Scientist: The target is the tRNA-binding domain of the phenylalanine--tRNA ligase beta subunit from Bifidobacterium longum.

Target sequence: SQVTGPIVVGYVVDATPEPQKNGKTINWCHVDCGDEWNETDEDGNKVPRGIICGAPNMKAGEKVVVTLPGAVLPGDFKIEPRKTYGHISNGMCASERELGLGDNHNGIILLRQYGFSEAEYE

Starting minibinder: MEREFMQELKRIVLKFKKNPDEEKEAKDFVELFKKFGISSEEVDYYFVIIVLFFLEIGNSGNYIPYIRNIRDLFFEYFDEEDEDQ

Here is the predicted structure of the unmutated complex.
């Protein structure tokens, strides 16, 4: 399977837990993907992307891998904006399995867990 | 050692971006991993790191298939050298 299209490293500005009736908690996140890939608000300003993330290890302040609308993941899985959990999610924070890098799907990729410090990432 | 290893890993990533050559890249990684005594159990962990470096500098998933090819070549060369010993 091929992997193509916009996939970037993003910074999780905030993550708001939203408990669901089925007992699961998801996070409504805003992820800074840089000016090229951030959203544009009503005033023309670039703002972090709104993204729903159900991964248990999602946390504000982390750097993550964001798959953006137009990206294609293994299994011909196309990333598109999605209305889900009462929000429009304009991307997906990816796990290793979702990128075809291994079988690990216990959570999303956090750059800190792979030896990247906040200072090194700048 | 870890800092030096990571700096060299990133240098090899940047070299590939400038002058793509999957076989040379794979051999460079094999040489580096053996120099620093990286076990076969650690290889997949470091290949995730290699992908992260590529995403950081390229902002594109288009490199991931090439990195997967490089990983396959890496294992081919890494295992062949072990067999000779």
């Amino acid at each position: 399977s091929q992997v193509t299209g916009p996939i970037v490293v993003g910074y999780v500005v905030d993550a708001t837990p939203e408990p669901q009736k089925n007992g699961k908690t998801i996070n409504w996140c805003h992820v800074d993907c840089g000016d090229e890939w951030n959203e544009t608000d009503e005033d023309g300003n670039k703002v972090p992307r709104g993204i729903i993330c159900g991964a248990p290890n999602m946390k504000a302040g982390e750097k993550v891998v964001v798959t953006l609308p137009g990206a294609v993941l293994p299994g011909d899985f196309k990333i598109e904006p999605r209305k889900t959990y009462g929000h429009i999610s304009n991307g997906m924070c990816a796990s290793e399995r979702e990128l075809g890098l291994g079988d690990n799907h216990n959570g999303i990729i956090l750059l800190r867990q792979y030896g990247f410090s906040e200072a090194e990432y700048e | 050692m870890e800092r030096e290893f990571m700096q060299e890993l990133k240098r090899i990533v940047l070299k590939f971006k400038k002058n793509p050559d999957e076989e040379k890249e794979a051999k460079d990684f094999v040489e580096l991993f053996k120099k620093f005594g990286i076990s076969s159990e650690e290889v997949d962990y470091y290949f995730v790191i290699i992908v992260l470096f590529f995403l950081e500098i390229g902002n594109s998933g288009n490199y991931i298939p090439y990195i997967r090819n490089i990983r396959d070549l890496f294992f081919e060369y890494f295992d062949e050298e072990d067999e000779d010993q």

All structures and binding outcomes here come from computation rather than measurement.

The binder's loop residue G61 makes a backbone hydrogen bond with target G5. How does G61L compare with the starting design in affinity?

Colleague: It is predicted to fall far short, and no reliable bound arrangement emerges. Glycine probably allows a backbone shape or a close approach that leucine cannot manage.

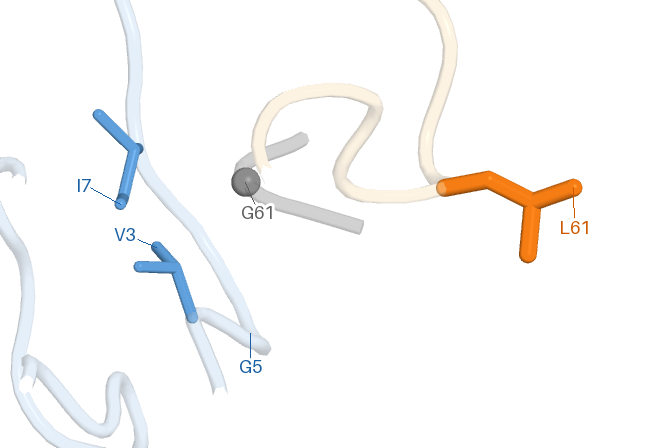
G61L laid onto the earlier pose, with the old residue gray, the new one orange, and target V3, G5 and I7 blue. Here and below, any dashes link polar atoms that lie close in one sampled model; the discussion ignores those that don't recur across predictions.

Scientist: P65, in the binder's helix 4, rests against target V3. Does P65A improve complementarity?

Colleague: No, predicted binding is about the same, so proline stays. Alanine only grazes target Q2 and V3. Binder V48 and I64 gain packing while S60 and N62 lose hydrogen bonds, changes that may cancel out.

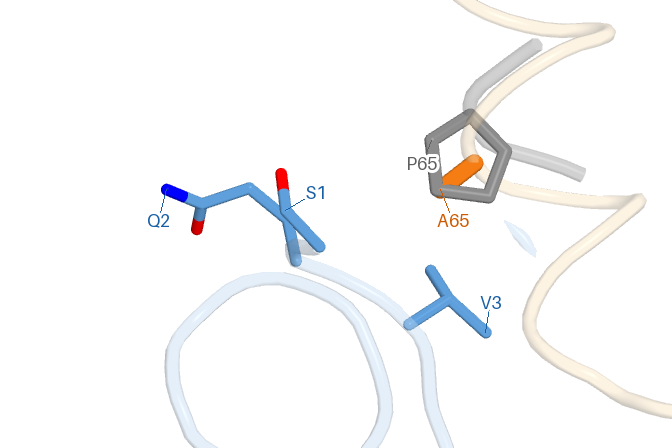
P65A beside target S1, Q2 and V3.

Scientist: L55, in the binder's helix 3, sits against target I7 and V65. Is L55N likely to make the binder stickier?

Colleague: No, it is expected to be far less sticky, with no convincing docked structure. This hydrophobic patch probably offers a polar amide nothing to replace the water it would shed.

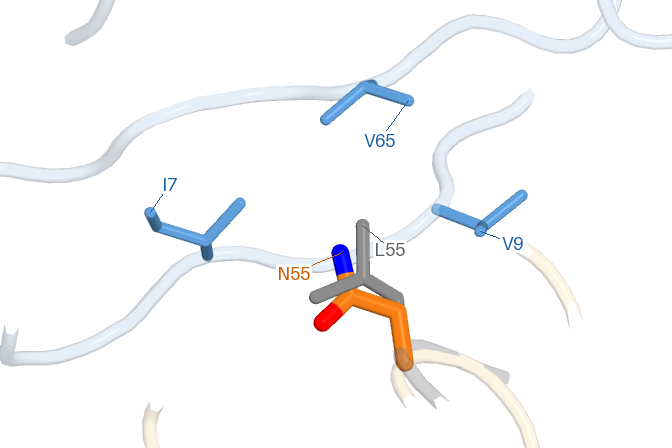
L55N laid onto the earlier pose, near target I7, V9 and V65.

Scientist: Binder F53, also in helix 3, contacts target F116. Explain what F53W does to binding.

Colleague: It leaves modelled binding essentially unchanged and is not kept. Tryptophan still meets F116, and binder E56 gains a salt bridge with target K63, but the larger ring apparently brings no net benefit.

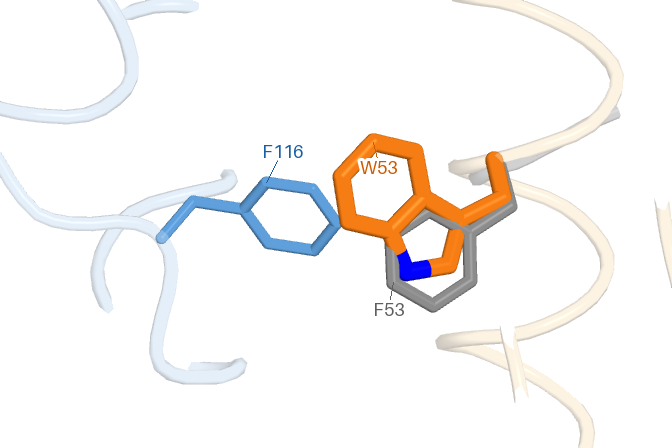
F53W next to target F116.

Scientist: Binder R68, in helix 4, hydrogen-bonds to the backbone of target S1. Is R68I beneficial, detrimental or neutral?

Colleague: Beneficial, by prediction, and this variant becomes the working design. Isoleucine gives up that bond and leans on target L101. Covering a hydrophobic side chain may be worth more than a hydrogen bond to a potentially mobile chain end.

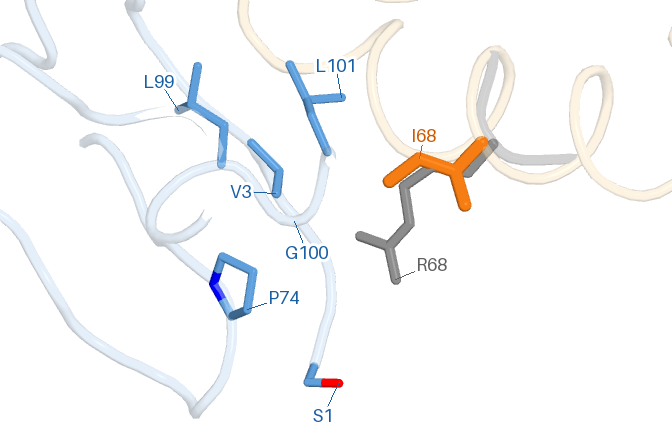
R68I with target S1, V3, L99 and L101.

Scientist: M6, in the binder's helix 1, has no consistent target contact. True or false: relative to the working design, M6R would favor binding.

Colleague: False; computed binding is hardly affected, so methionine stays. Arginine hydrogen-bonds to the backbones of target Y114 and G115 and touches G115. The cost of immobilizing and partly dehydrating it may offset those gains.

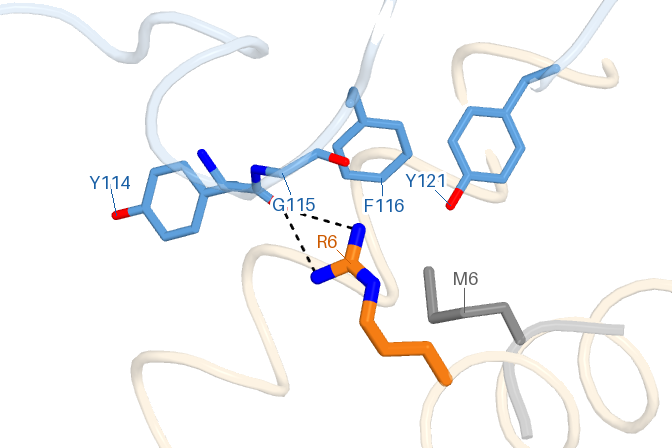
M6R near target Y114, G115 and F116.

Scientist: Binder D44, in helix 3, also lacks a steady partner on the target. How does D44Q compare in affinity?

Colleague: Its predicted affinity closely matches the working design's, and the swap is dropped. Glutamine reaches the backbone of target L101 with a hydrogen bond, which perhaps just replaces one to water.

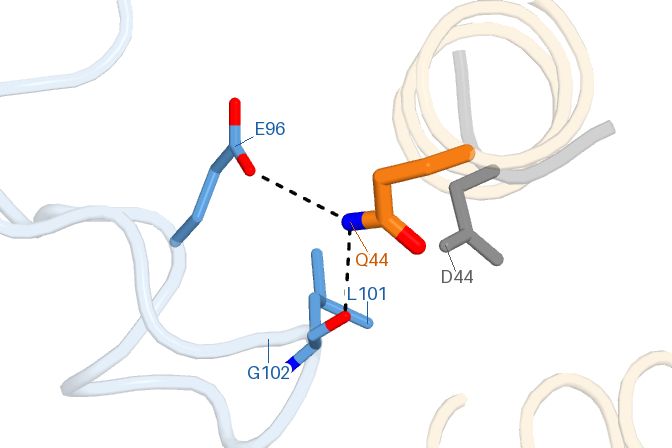
D44Q beside target E96, L101 and G102.

Scientist: Binder L52, midway along helix 3, nestles among target I109, L111, Y114 and F116. Does L52I improve the fit?

Colleague: Yes, predicted binding improves, and L52I joins R68I in the working design. Isoleucine keeps L111, Y114 and F116 but loses I109, so the contacts alone don't explain the gain. Branching nearer the backbone may suit this hydrophobic surface better.

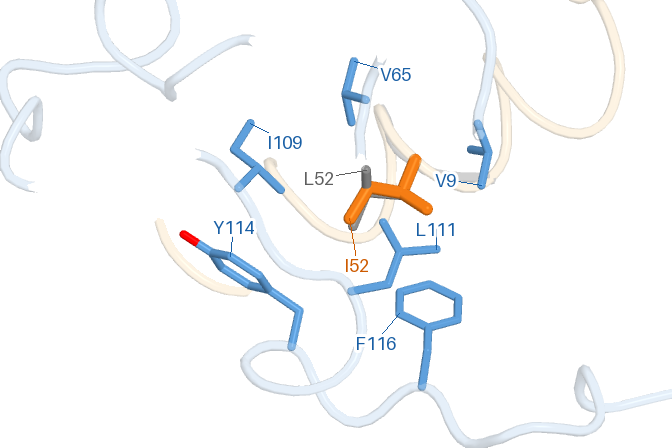
L52I among target I109, L111, Y114 and F116.

Scientist: Binder M6 now brushes target Y114 and F116. Is M6R likely to make this version stickier?

Colleague: No, binding is expected to stay much the same, so the swap is left out. Arginine hydrogen-bonds to the backbone of target Y114 and lies against G115, probably trading one marginal interaction for another.

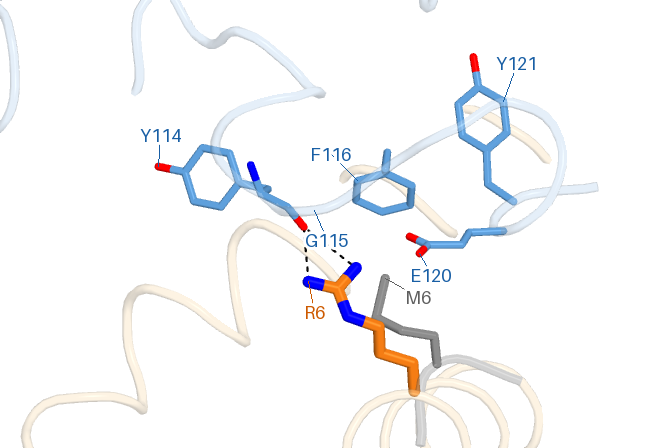
M6R with target Y114, G115, F116 and E120.

Scientist: Back to binder P65 and its contact with target V3. What does P65N do to binding?

Colleague: It impairs predicted binding, so proline remains. Asparagine hydrogen-bonds to target Q2 and touches Q2 and V3, while binder V48 and I64 gain packing. However, binder N62 loses its bond to target G5, and binder I68 leaves target L101. Those losses may outweigh the gains.

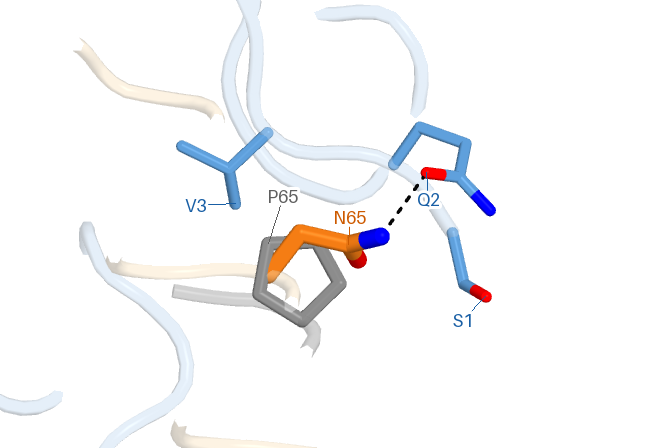
P65N beside target S1, Q2 and V3.

Scientist: Binder F53 still lies against target F116. Choose a label for F53M: beneficial, detrimental or neutral.

Colleague: Neutral in the predictions, and not carried forward. Methionine preserves the F116 contact, suggesting that a flexible hydrophobic chain can stand in for the aromatic ring.

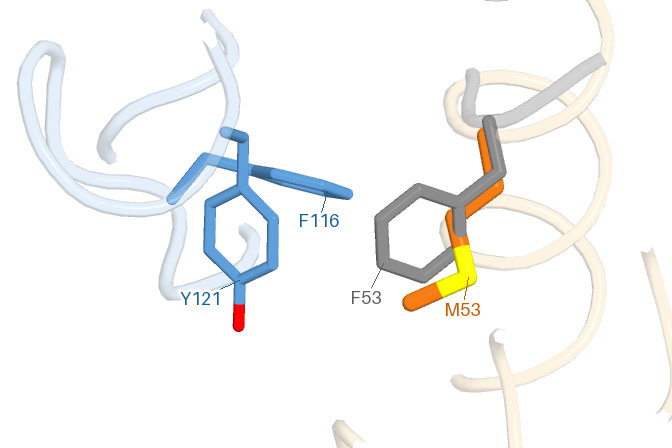
F53M near target F116 and Y121.

Scientist: F36, in the binder's helix 2, makes no lasting contact with the target. True or false: F36Y would favor binding.

Colleague: False; modelled binding is about the same, and phenylalanine stays. Tyrosine finds no partner either, so its added hydroxyl is presumably too distant to matter.

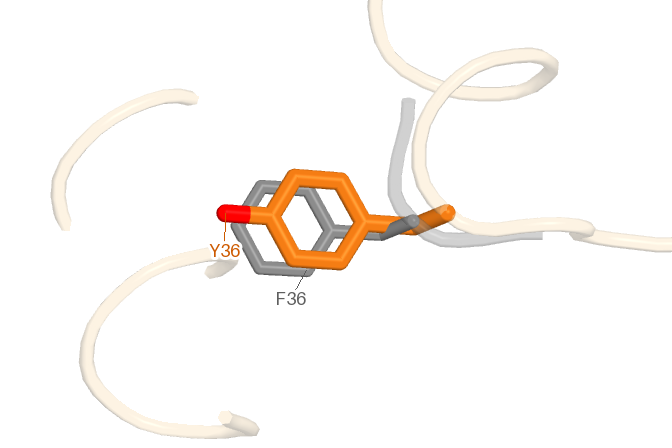
F36Y, with no target residue close enough to draw.

Scientist: With R68I and L52I in place, how does F53W, at the contact with target F116, compare in affinity?

Colleague: It is predicted to fall short of the working design and is set aside. Tryptophan retains F116, and binder D44, V48 and I64 gain packing. But V48 loses target E96, and binder S60 and G61 lose their backbone bonds to target I7 and G5. Since this swap is neutral in the starting design, its bulk may be harder to accommodate alongside the other changes.

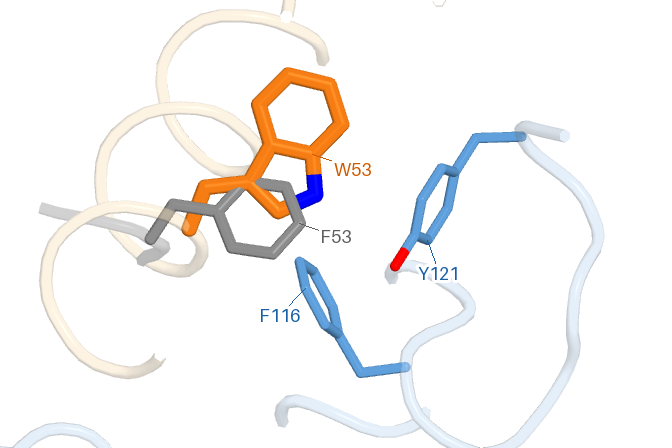
F53W near target F116 and Y121.

Scientist: Binder L55 covers target I7 and V65. Does L55I improve complementarity there?

Colleague: Yes, computed binding improves, and the working design takes on L55I. Isoleucine keeps both contacts and adds target V8. Unlike asparagine, it preserves the hydrophobic character, and its shape seems to cover the patch better than leucine's.

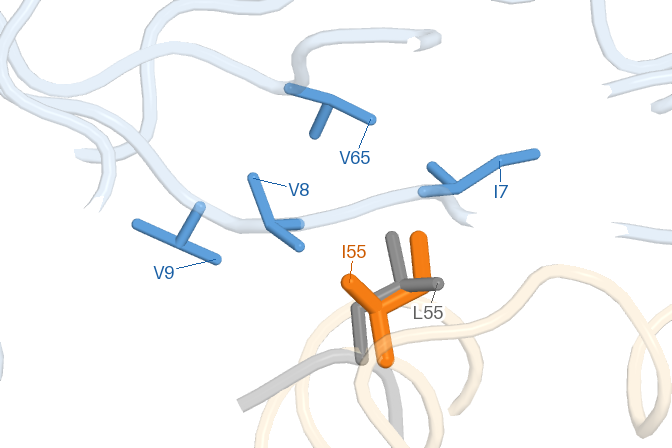
L55I among target I7, V8, V9 and V65.

Scientist: The binder's loop residue N62 hydrogen-bonds to the backbone of target G5. Is N62L likely to be stickier?

Colleague: No, it is predicted to be far less sticky, so asparagine stays. Leucine's side chain cannot make that bond and only skims target V3. P65A also loses the bond without a penalty, so asparagine may additionally help shape the loop.

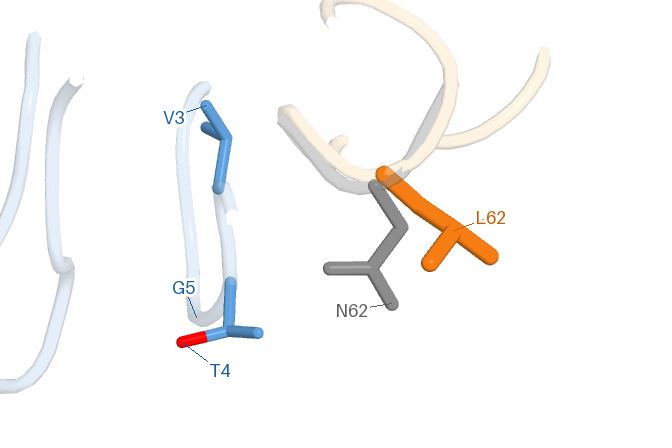
N62L beside target V3, T4 and G5.

Scientist: With L55I included, binder M6 still lightly touches target Y114 and F116. Explain what M6R does here.

Colleague: It leaves predicted binding about where it is and is not adopted. Arginine again bonds to the backbone of target Y114 and contacts G115. These peripheral interactions apparently add little.

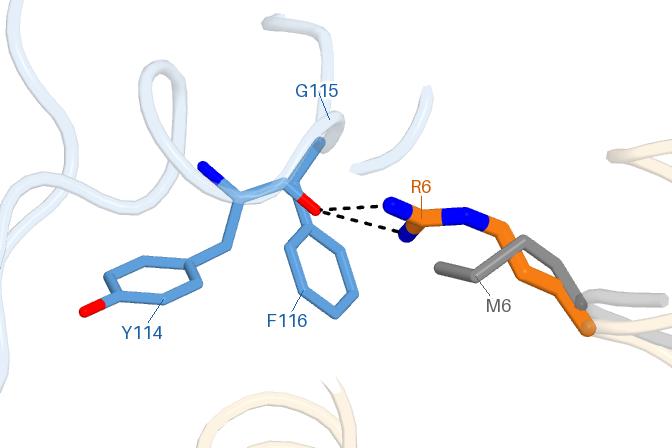
M6R alongside target Y114, G115 and F116.

Scientist: Which design comes out best overall?

Colleague: L52I/L55I/R68I, which has a confidently modelled interface and is predicted to bind far better than the start.

Its sequence: MEREFMQELKRIVLKFKKNPDEEKEAKDFVELFKKFGISSEEVDYYFVIIVIFFIEIGNSGNYIPYIINIRDLFFEYFDEEDEDQ

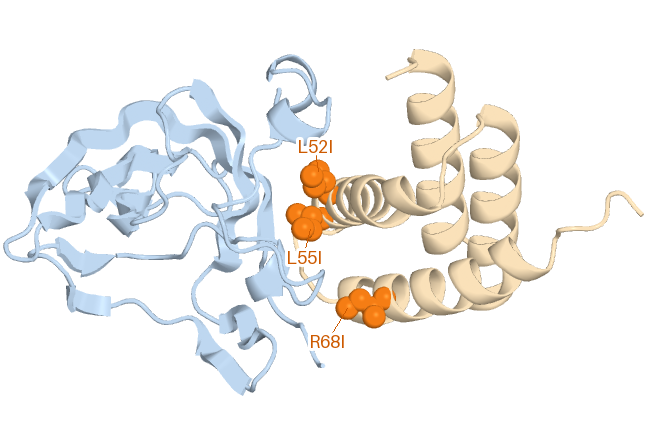
The whole final complex, with the target pale blue, the binder pale orange and the L52I/L55I/R68I side chains as orange spheres.

Scientist: So what does this target want from a binder?

Colleague: The predictions favor a hydrophobic face on helix 3. Binder Y45, V48, I49, I52 and F53 together cover target L111, Y114 and F116. Binder V51 meets target L101, and binder I55 covers target I7, V8 and V65. Isoleucine is preferred over leucine at binder positions 52 and 55, while 53 accepts phenylalanine or methionine.

They also favor keeping the binder's S60, G61 and N62 loop, which hydrogen-bonds to the target backbone at I7 and G5, with binder I64 and P65 against target V3. Isoleucine beats arginine at binder position 68, though its contact with target L101 does not persist in the final model, where binder R71 bonds to that residue's backbone.

Extra hydrogen bonds from binder positions 6 and 44 bring no predicted gain. The choices to avoid are tryptophan at 53 once the neighboring packing has changed, asparagine at 65, and above all polar asparagine at 55 or leucine at 61 or 62.